Reading an antibody interface with trans-2,3-dihydro-3-hydroxyanthranilate isomerase

The target, trans-2,3-dihydro-3-hydroxyanthranilate isomerase from Actinomycetota: MRVDIAWWDLDGTSATIDALRTHLRDGAAGPWAEVPGLRLKFWMADRDRNRWGAVMLWENDRPAELPPNLAAGLIGHPPNHRMSFEIEATVEGRYSHPGLDGLGPALET

The starting binder, an antibody Fv: VH: QITLKESGPTLVKPTQTLTLTCTVSGFSLTKYYVNWIRQPPGKALEWLGVIYLLGLTDYNAAFMSRLTITKDNSKNQVVLTMNNMDPVDTATYYCARTSPDSESLDFDYWGQGTLVTVSS VL: DIQMTQSPSSLSASVGDRVTITCKASQDISNFLAWYQQKPGKAPKLLIYDARARYTGVPDRFSGSGYGTDFTFTISSLQPEDIATYFCQQQGGTTKTFGQGTKLEIK

Predicted starting complex, target first:
Amino acid sequence: MRVDIAWWDLDGTSATIDALRTHLRDGAAGPWAEVPGLRLKFWMADRDRNRWGAVMLWENDRPAELPPNLAAGLIGHPPNHRMSFEIEATVEGRYSHPGLDGLGPALET
Amino acid sequence: QITLKESGPTLVKPTQTLTLTCTVSGFSLTKYYVNWIRQPPGKALEWLGVIYLLGLTDYNAAFMSRLTITKDNSKNQVVLTMNNMDPVDTATYYCARTSPDSESLDFDYWGQGTLVTVSS
Amino acid sequence: DIQMTQSPSSLSASVGDRVTITCKASQDISNFLAWYQQKPGKAPKLLIYDARARYTGVPDRFSGSGYGTDFTFTISSLQPEDIATYFCQQQGGTTKTFGQGTKLEIK
Repeated sequence: MRVDIAWWDLDGTSATIDALRTHLRDGAAGPWAEVPGLRLKFWMADRDRNRWGAVMLWENDRPAELPPNLAAGLIGHPPNHRMSFEIEATVEGRYSHPGLDGLGPALET
Repeated sequence: QITLKESGPTLVKPTQTLTLTCTVSGFSLTKYYVNWIRQPPGKALEWLGVIYLLGLTDYNAAFMSRLTITKDNSKNQVVLTMNNMDPVDTATYYCARTSPDSESLDFDYWGQGTLVTVSS
Repeated sequence: DIQMTQSPSSLSASVGDRVTITCKASQDISNFLAWYQQKPGKAPKLLIYDARARYTGVPDRFSGSGYGTDFTFTISSLQPEDIATYFCQQQGGTTKTFGQGTKLEIK
């Protein structure tokens, strides 16, 4: 299982957090529900630092081709920051969605 | 069919400016990045730079003082301009595509390359 | 810039042999590493992306592994058509850099 983390610094671009949020509300998230191996995707923003990004949790390796990244299209270049990690362990909180508890090589038997 | 083709002079004199054109087909320059990469004879590939969707560029720091990449979306052309050519700049020059949707940002389609010789 | 040190520079092997090529990055690049095959007079072809994922249509005898700074490319059973030069390429930095390449020949 892998986690991918990526974000843009929006300073100096024509893109805004409000515009990106609007595109997300208008259905940009929907195609991601059909991506094979994607366990969870969430989008994140930091208004104080003017950042927009996402986190993706993958069952296996990321597919070579993904749905259109509307943020990349609107911003016009790839994320300024990208990180990828192997997941060592998971725990579900008391109020989380079931099916993500106890995953990762540190906790699997 | 996705294609990229490099065109321009094959012989340039030292100190002259090189201009190469990458003509693309089967995809839009409003949807994909285009890179320039060169390979000196018998040596490693060297990435020169990239032009993104809205015209922003990133350049290899070693070349950025004499390198310009521009594009014309309506003509399907990406243009490399490299000033003050020297015999060490003799190489095969390639253009290559990157999909913004791949997230890995690999070079998925390459042109056939064009050999540029710099000599007096 | 992130330097890539690839080894060996050349390799001679027999059909059916297991072949291993390594790349070392000068700083942590996570899994942002690709492997390319280049035949004489041709442009490179992408084989492996994200250190270990095979690109579409790539035979399963080609594999990659590694994370951080140390990466390995393996051909599990060498075929005659695998004669080529192989390059790693890092994608962790803004400036993309390639290994020096490994020329693979059949004995």

The site takes in a loop from Asp61 to Asn69, a helical stretch leading into Gly76, His77 and Pro78, and strands carrying Arg2, Asp4 and Arg82 to Glu86. Binder residues bear the prefix H: or L: for the heavy or light chain, and target residues have none. Numbering is sequential along each chain. All structures and outcomes here come from a structural model, so they are plausible predictions that no measurement has verified. Each variant is made from and compared with the working design, the best so far.

1. What happens on changing H:aspartate 101 to tyrosine, in CDR-H3, where the aspartate lies against Pro68 and hydrogen-bonds to the backbone of Asn69? The change is predicted to weaken binding. The tyrosine keeps the Pro68 contact and makes a backbone bond with Leu66, but the bond to Asn69 is gone. A small polar side chain may suit this loop better than a large ring.

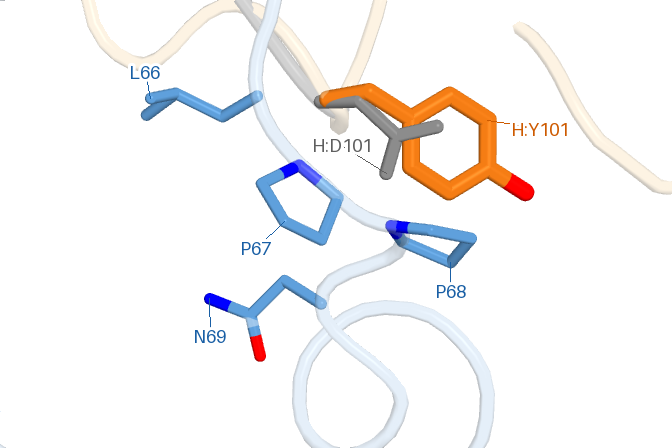
H:aspartate 101 (gray) to tyrosine (orange), with target residues Leu66 to Asn69 in blue. These views use one predicted model apiece and draw its polar contacts as dashes; the text follows the consensus of the predictions, so the two can differ.

2. H:Leu54 in CDR-H2 rests on Gly76, and L:Phe32 in CDR-L1 covers Arg82, Met83 and Ser84. What follows from changing H:leucine 54 to asparagine and L:phenylalanine 32 to glutamine? The pair is predicted to be harmful. The asparagine stays on Gly76 and adds a bond to the Ile75 backbone, but the glutamine only grazes Arg82. Losing the ring's broad contact is a likely cause, though neither change is tested alone.

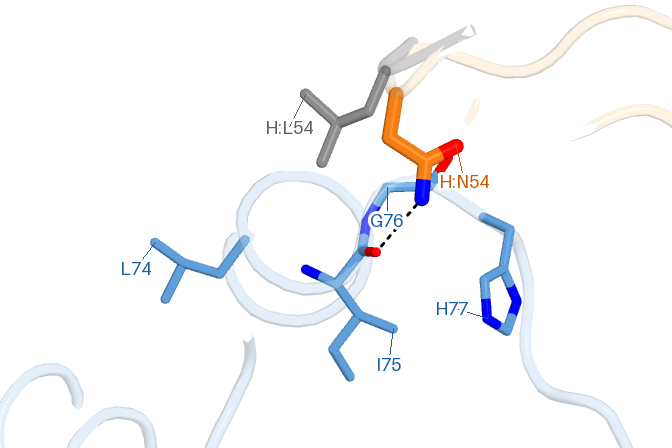
H:leucine 54 to asparagine, beside Leu74 to His77.

3. L:Arg52 in CDR-L2 forms salt bridges with Asp61 and Glu86 while sitting near the like charge of Arg2. How does changing L:arginine 52 to serine fare? It is predicted to strengthen binding, and this variant becomes the working design. The serine hardly reaches Ala64, but the binder shifts, pairing H:Glu103 with Arg62 and L:Asp28 with Arg2. The gain may come from these new salt bridges and from relieved repulsion.

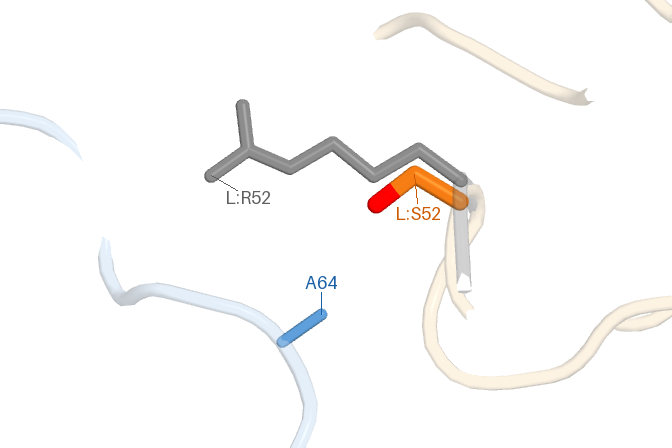
L:arginine 52 to serine near Ala64, with the old binder overlaid on the new pose.

4. What about H:glutamate 103 to isoleucine, given that this CDR-H3 residue now has a salt bridge with Arg62 and bonds to Arg82 through its backbone? Weaker binding is predicted. The isoleucine keeps the backbone bond and lies against Asp4 and Arg62, but it cannot pair charges. The pose shifts, separating L:Asp28 from Arg2 and L:Asn31 from Arg62. In this setting, the added packing seems not to repay the lost polar contacts.

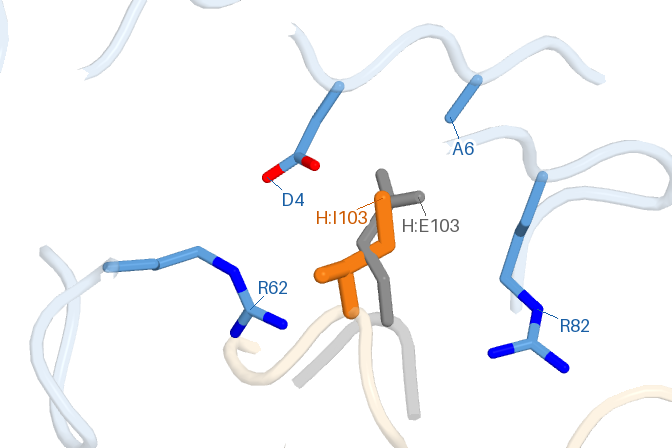
H:glutamate 103 to isoleucine among Asp4, Ala6, Arg62 and Arg82, with the old binder overlaid on the new pose.

5. H:Lys31 in CDR-H1 has no lasting target contact, while H:Asp101 touches Pro68 and shares a backbone bond with Asn69. What comes of H:lysine 31 to leucine with H:aspartate 101 to asparagine? Together they are predicted to be harmful. The leucine finds no partner, and the asparagine keeps Pro68 while bonding to the Leu66 and Asn69 backbones. A shift in pose breaks the salt bridges gained in variant 3, which may explain the loss.

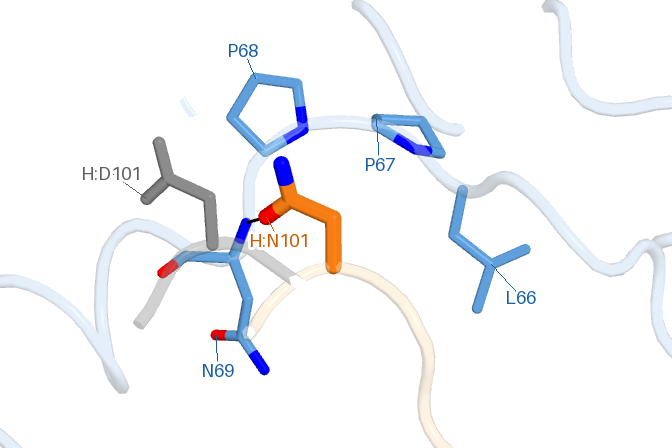
H:aspartate 101 to asparagine, alongside Leu66 to Asn69.

6. H:Leu53 in CDR-H2 lies over Gly73 and Gly76, bonding backbone to backbone with the latter, and H:Leu105 in CDR-H3 rests on Pro78. How does the interface take H:leucine 53 to aspartate plus H:leucine 105 to tyrosine? This variant is predicted to weaken binding greatly. It cannot be placed reliably on the target, so its contacts are unknown. Burying a charge or crowding Pro78 could be responsible, but both are conjecture.

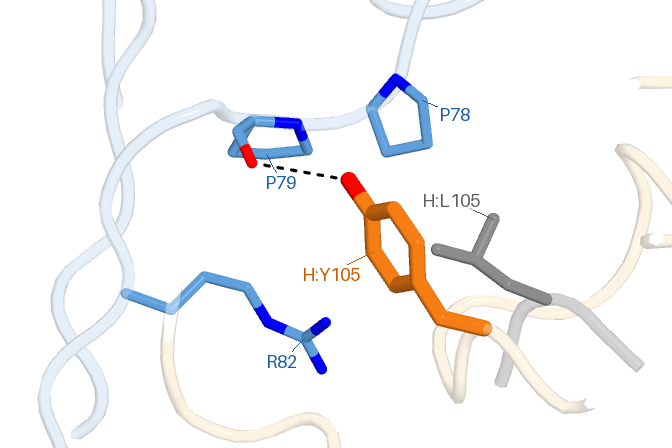
H:leucine 105 to tyrosine, with Pro78, Pro79 and Arg82.

7. Does it matter if L:serine 30 goes to glutamine, in CDR-L1, where the serine only brushes Arg2, Arg62 and Ser84? The change is predicted to be harmless but no real help, and the working design keeps serine. The longer side chain reaches Ser84 and hydrogen-bonds to it. That bond may be worth little more than the bonds to water it replaces.

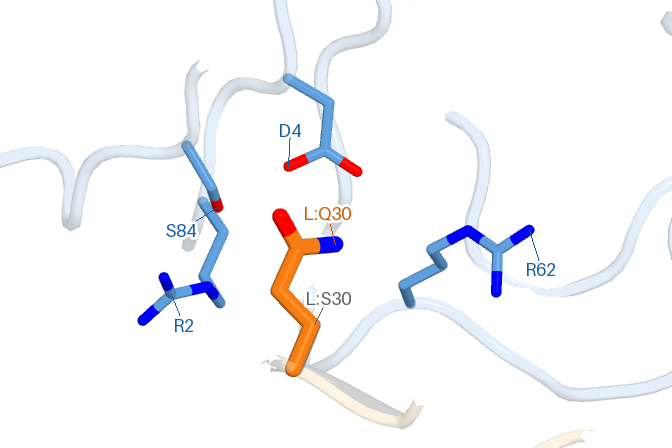
L:serine 30 to glutamine, near Arg2, Asp4, Arg62 and Ser84.

8. H:Glu103 still engages Arg62 and Arg82, and L:Ser30 still skims the surface. What if H:glutamate 103 to isoleucine and L:serine 30 to glutamine come together? The combination is predicted to strengthen binding, and both changes are carried forward. In a shifted pose, the isoleucine presses against Asp4 and Arg82, while the glutamine touches Met83 and bonds to the backbone of Arg82 and Ser84. H:Ser104 picks up a bond to Arg62. Since neither change helps alone, they probably support a shared fit along the strand.

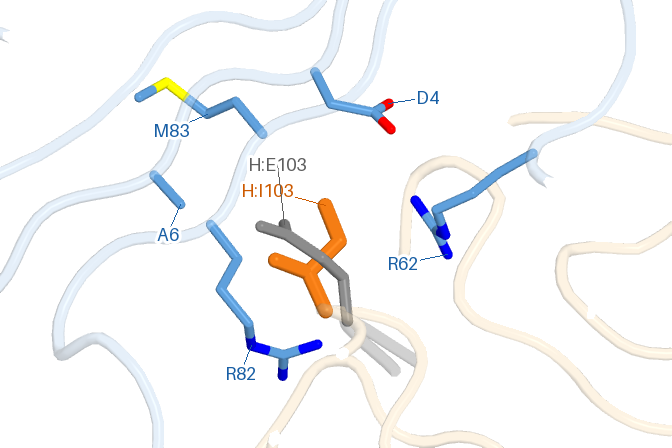
H:glutamate 103 to isoleucine near Asp4, Arg62, Arg82 and Met83, with the old binder overlaid on the new pose.

9. H:Asp101 now contacts Pro68 and Asn69, bonding to the latter's backbone, and L:Ser52 scarcely meets Asp61. Where do H:aspartate 101 to asparagine and L:serine 52 to arginine lead? They are predicted to be helpful, and both enter the working design. The asparagine holds the Asn69 bond and lies along Pro67 and Pro68. The arginine regains its salt bridges with Asp61 and Glu86, still near Arg2, and L:Asn31 bonds to Ser84. Credit cannot be divided, but variants 3 and 5 suggest that the surrounding residues and pose matter.

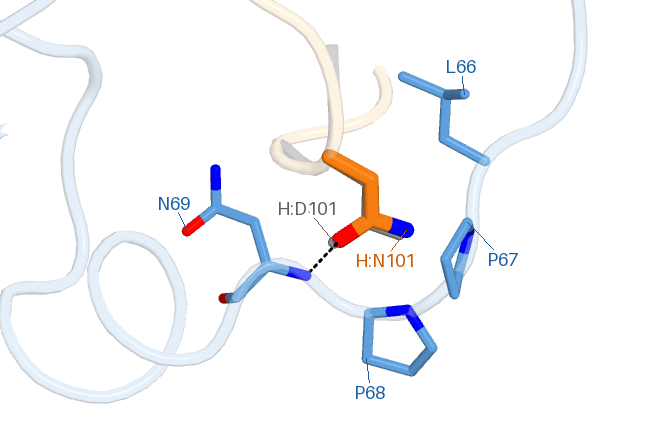
H:aspartate 101 to asparagine, against Leu66, Pro67, Pro68 and Asn69.

10. The framework residue L:Tyr49 touches Arg62 and Ala64 and bonds to their backbones, while L:Arg52 bridges Asp61 and Glu86. What is the effect of L:tyrosine 49 to isoleucine with L:arginine 52 to lysine? Predicted binding stays about level, and neither is adopted. The isoleucine contacts only Ala64, and the lysine keeps the Glu86 salt bridge but lets go of Asp61. The contacts do not explain why these losses cost so little.

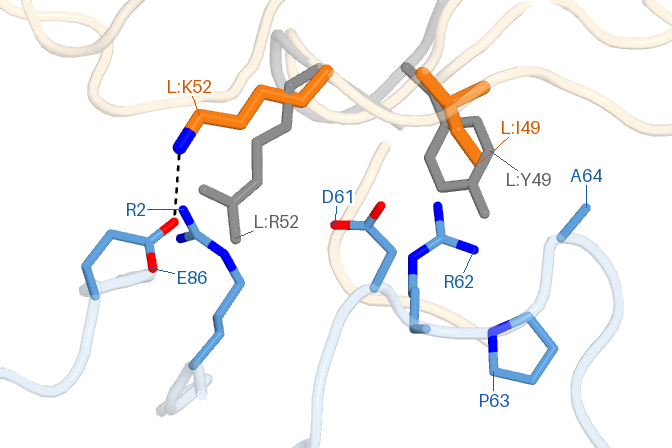
L:arginine 52 to lysine and L:tyrosine 49 to isoleucine, with Arg2, Asp61 to Ala64 and Glu86.

11. H:Tyr33 in CDR-H1 sits against His77 and Pro78, and H:Ile103 against Asp4 and Arg82. How do H:tyrosine 33 to asparagine and H:isoleucine 103 to glutamate turn out? The variant is predicted to be very harmful. The asparagine loses steady contact with the target, the glutamate moves over to Met56 and Arg62, and H:Asn101 leaves Pro67 and Pro68. Disturbing separate patches of packing at once probably accounts for the size of the drop.

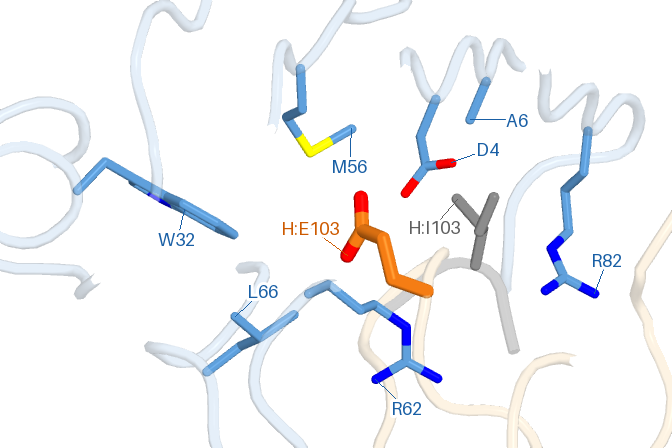
H:isoleucine 103 to glutamate, among target residues including Asp4, Met56, Arg62 and Arg82.

12. H:Asn101 lines Pro67 and Pro68 and bonds to Asn69, while L:Phe32 covers Arg82 and Met83. What results from H:asparagine 101 to arginine and L:phenylalanine 32 to tyrosine? These changes are predicted to weaken binding. The tyrosine stays on Arg82 and bonds to the Met83 backbone. The arginine keeps the prolines but bonds to the backbone of Leu66 in place of Asn69. This echoes variant 1 and hints that bulk at H:101 is unwelcome, although the tyrosine may contribute.

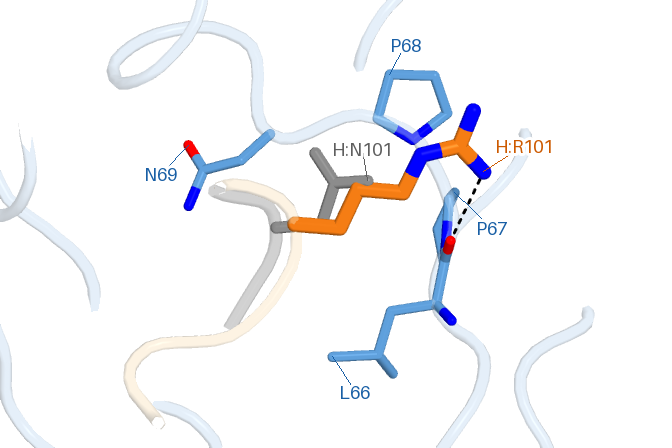
H:asparagine 101 to arginine, next to Leu66 to Asn69.

13. What does L:tyrosine 49 to isoleucine do alone, where the tyrosine touches and hydrogen-bonds to Arg62 and Ala64? It is predicted to be harmless, and the working design stays as it is. Only the packing against Ala64 remains, so the tyrosine's hydrogen bonds appear to add little. Read beside variant 10, this also suggests that lysine is a fair substitute at L:52.

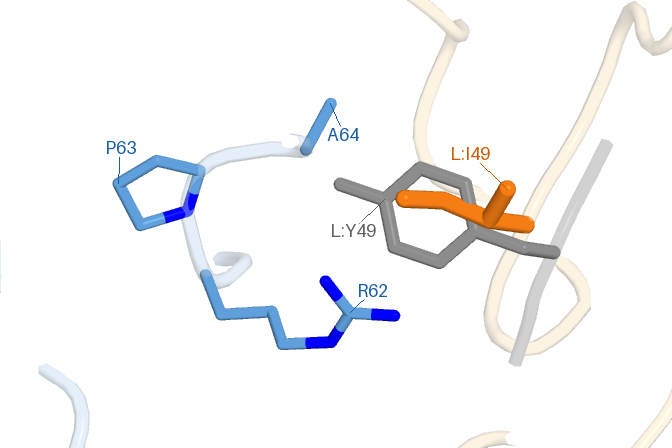
L:tyrosine 49 to isoleucine, beside Arg62, Pro63 and Ala64.

14. H:Ser102 in CDR-H3 touches and bonds to Arg62, whose backbone also engages L:Tyr49. How does the design respond to H:serine 102 to arginine and L:tyrosine 49 to arginine? The prediction is weaker binding. Both arginines bond to the Ala64 backbone, and H:Arg102 also reaches Pro63 and Leu66, but its charge lands near Arg62. H:Ser104 loses its bond to Arg62, and L:Gln30 its bond to Arg82. Repulsion plausibly outweighs the new contacts.

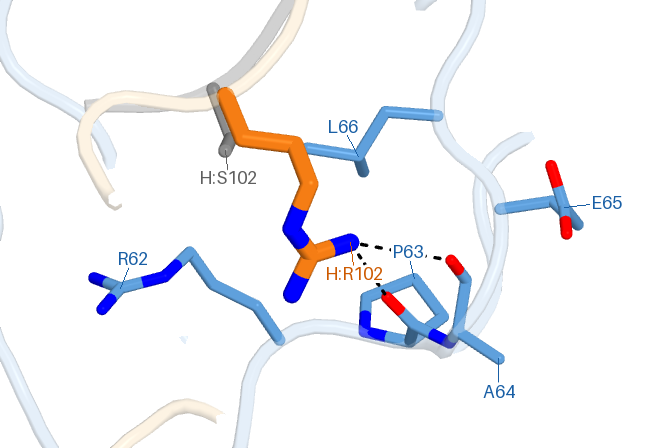
H:serine 102 to arginine, along Arg62 to Leu66.

15. H:Leu53 holds Gly73 and Gly76, while H:Pro100 in CDR-H3 makes only glancing contact with Asn69 and Ala72. What should one expect from H:leucine 53 to valine with H:proline 100 to glutamine? The pair is predicted to be harmful. The glutamine bonds to Arg62 and the backbone of Pro63 and Ala64, but the valine loses Gly76, H:Tyr33 leaves His77, and H:Ser102 drops its Arg62 bond. Leucine's reach, proline's rigidity or both may keep these loops in place.

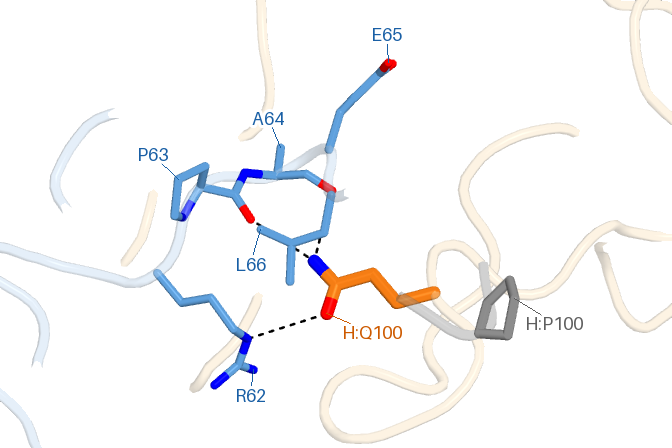
H:proline 100 to glutamine near Arg62 to Leu66, with the old binder overlaid on the new pose.

16. What about L:alanine 53 to histidine, at a CDR-L2 position resting on Asp61? This change is predicted to weaken binding sharply. The histidine still touches Asp61, yet heavy-chain contacts with Gly73, Pro67 and Arg62 are lost, and L:Lys96 comes near the like charge of Arg82. The local contact does not explain so large an effect, though the bigger ring may unsettle how the whole binder sits.

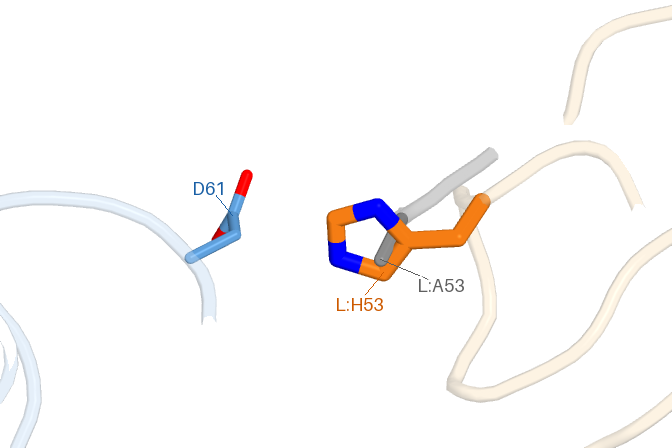
L:alanine 53 to histidine, next to Asp61.

17. L:Phe32 lies on Arg82 and Met83, and L:Asp50 in CDR-L2 forms a salt bridge with Arg62. How do L:phenylalanine 32 to tryptophan and L:aspartate 50 to valine fare? Together they are predicted to leave binding about the same, and they are not kept. The tryptophan extends the packing to Ser84, while the valine only skims Asp61 and Arg62. The wider ring may offset the lost salt bridge, or each change may matter little.

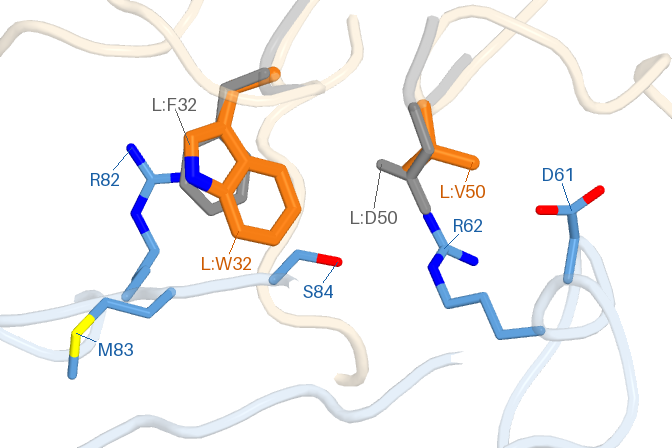
L:phenylalanine 32 to tryptophan and L:aspartate 50 to valine, with Asp61, Arg62 and Arg82 to Ser84.

The best design overall is variant 9, which differs from the start by H:Asn101, H:Ile103 and L:Gln30. Its interface is modelled with confidence, and it is predicted to bind far more strongly than the starting binder.

Its sequence: VH: QITLKESGPTLVKPTQTLTLTCTVSGFSLTKYYVNWIRQPPGKALEWLGVIYLLGLTDYNAAFMSRLTITKDNSKNQVVLTMNNMDPVDTATYYCARTSPNSISLDFDYWGQGTLVTVSS VL: DIQMTQSPSSLSASVGDRVTITCKASQDIQNFLAWYQQKPGKAPKLLIYDARARYTGVPDRFSGSGYGTDFTFTISSLQPEDIATYFCQQQGGTTKTFGQGTKLEIK

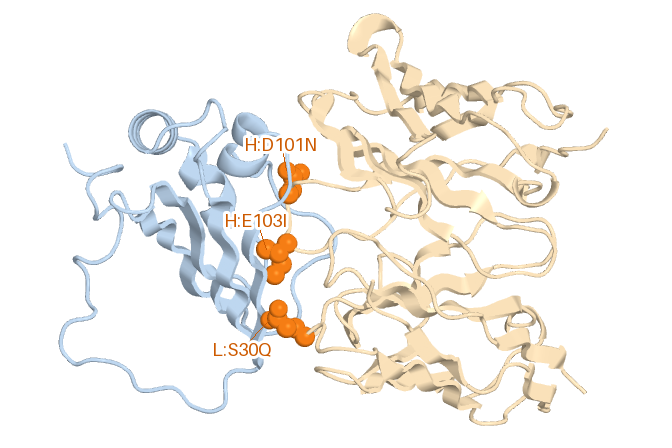
The final complex, with the target in pale blue, the binder in pale orange and the side chains that differ from the start as orange spheres.

Against this target, the predictions favor aromatic and aliphatic cover from Gly73 to Pro78, supplied by H:Tyr33, H:Tyr52, H:Leu53, H:Leu54 and H:Leu105. Along Arg82 to Ser84, they favor nonpolar H:Ile103 together with backbone-bonding L:Gln30, beside an aromatic ring at L:32. The loop from Arg62 to Asn69 appears to suit small polar side chains, with H:Asn101 bonding to Asn69 and H:Ser102 and H:Ser104 to Arg62. In this pose a positive residue at L:52 can pair with Glu86, and L:49 accepts tyrosine or isoleucine.

The clearest change to avoid is histidine at L:53, where a small side chain seems needed. The predictions also disfavor bulk at H:101 and, on the less certain evidence of paired changes, added positive charge beside Arg62 or replacement of the residues covering Gly73 to Pro78. They favor judging changes in combination, since a side chain that costs something in one pose can be part of the gain in another.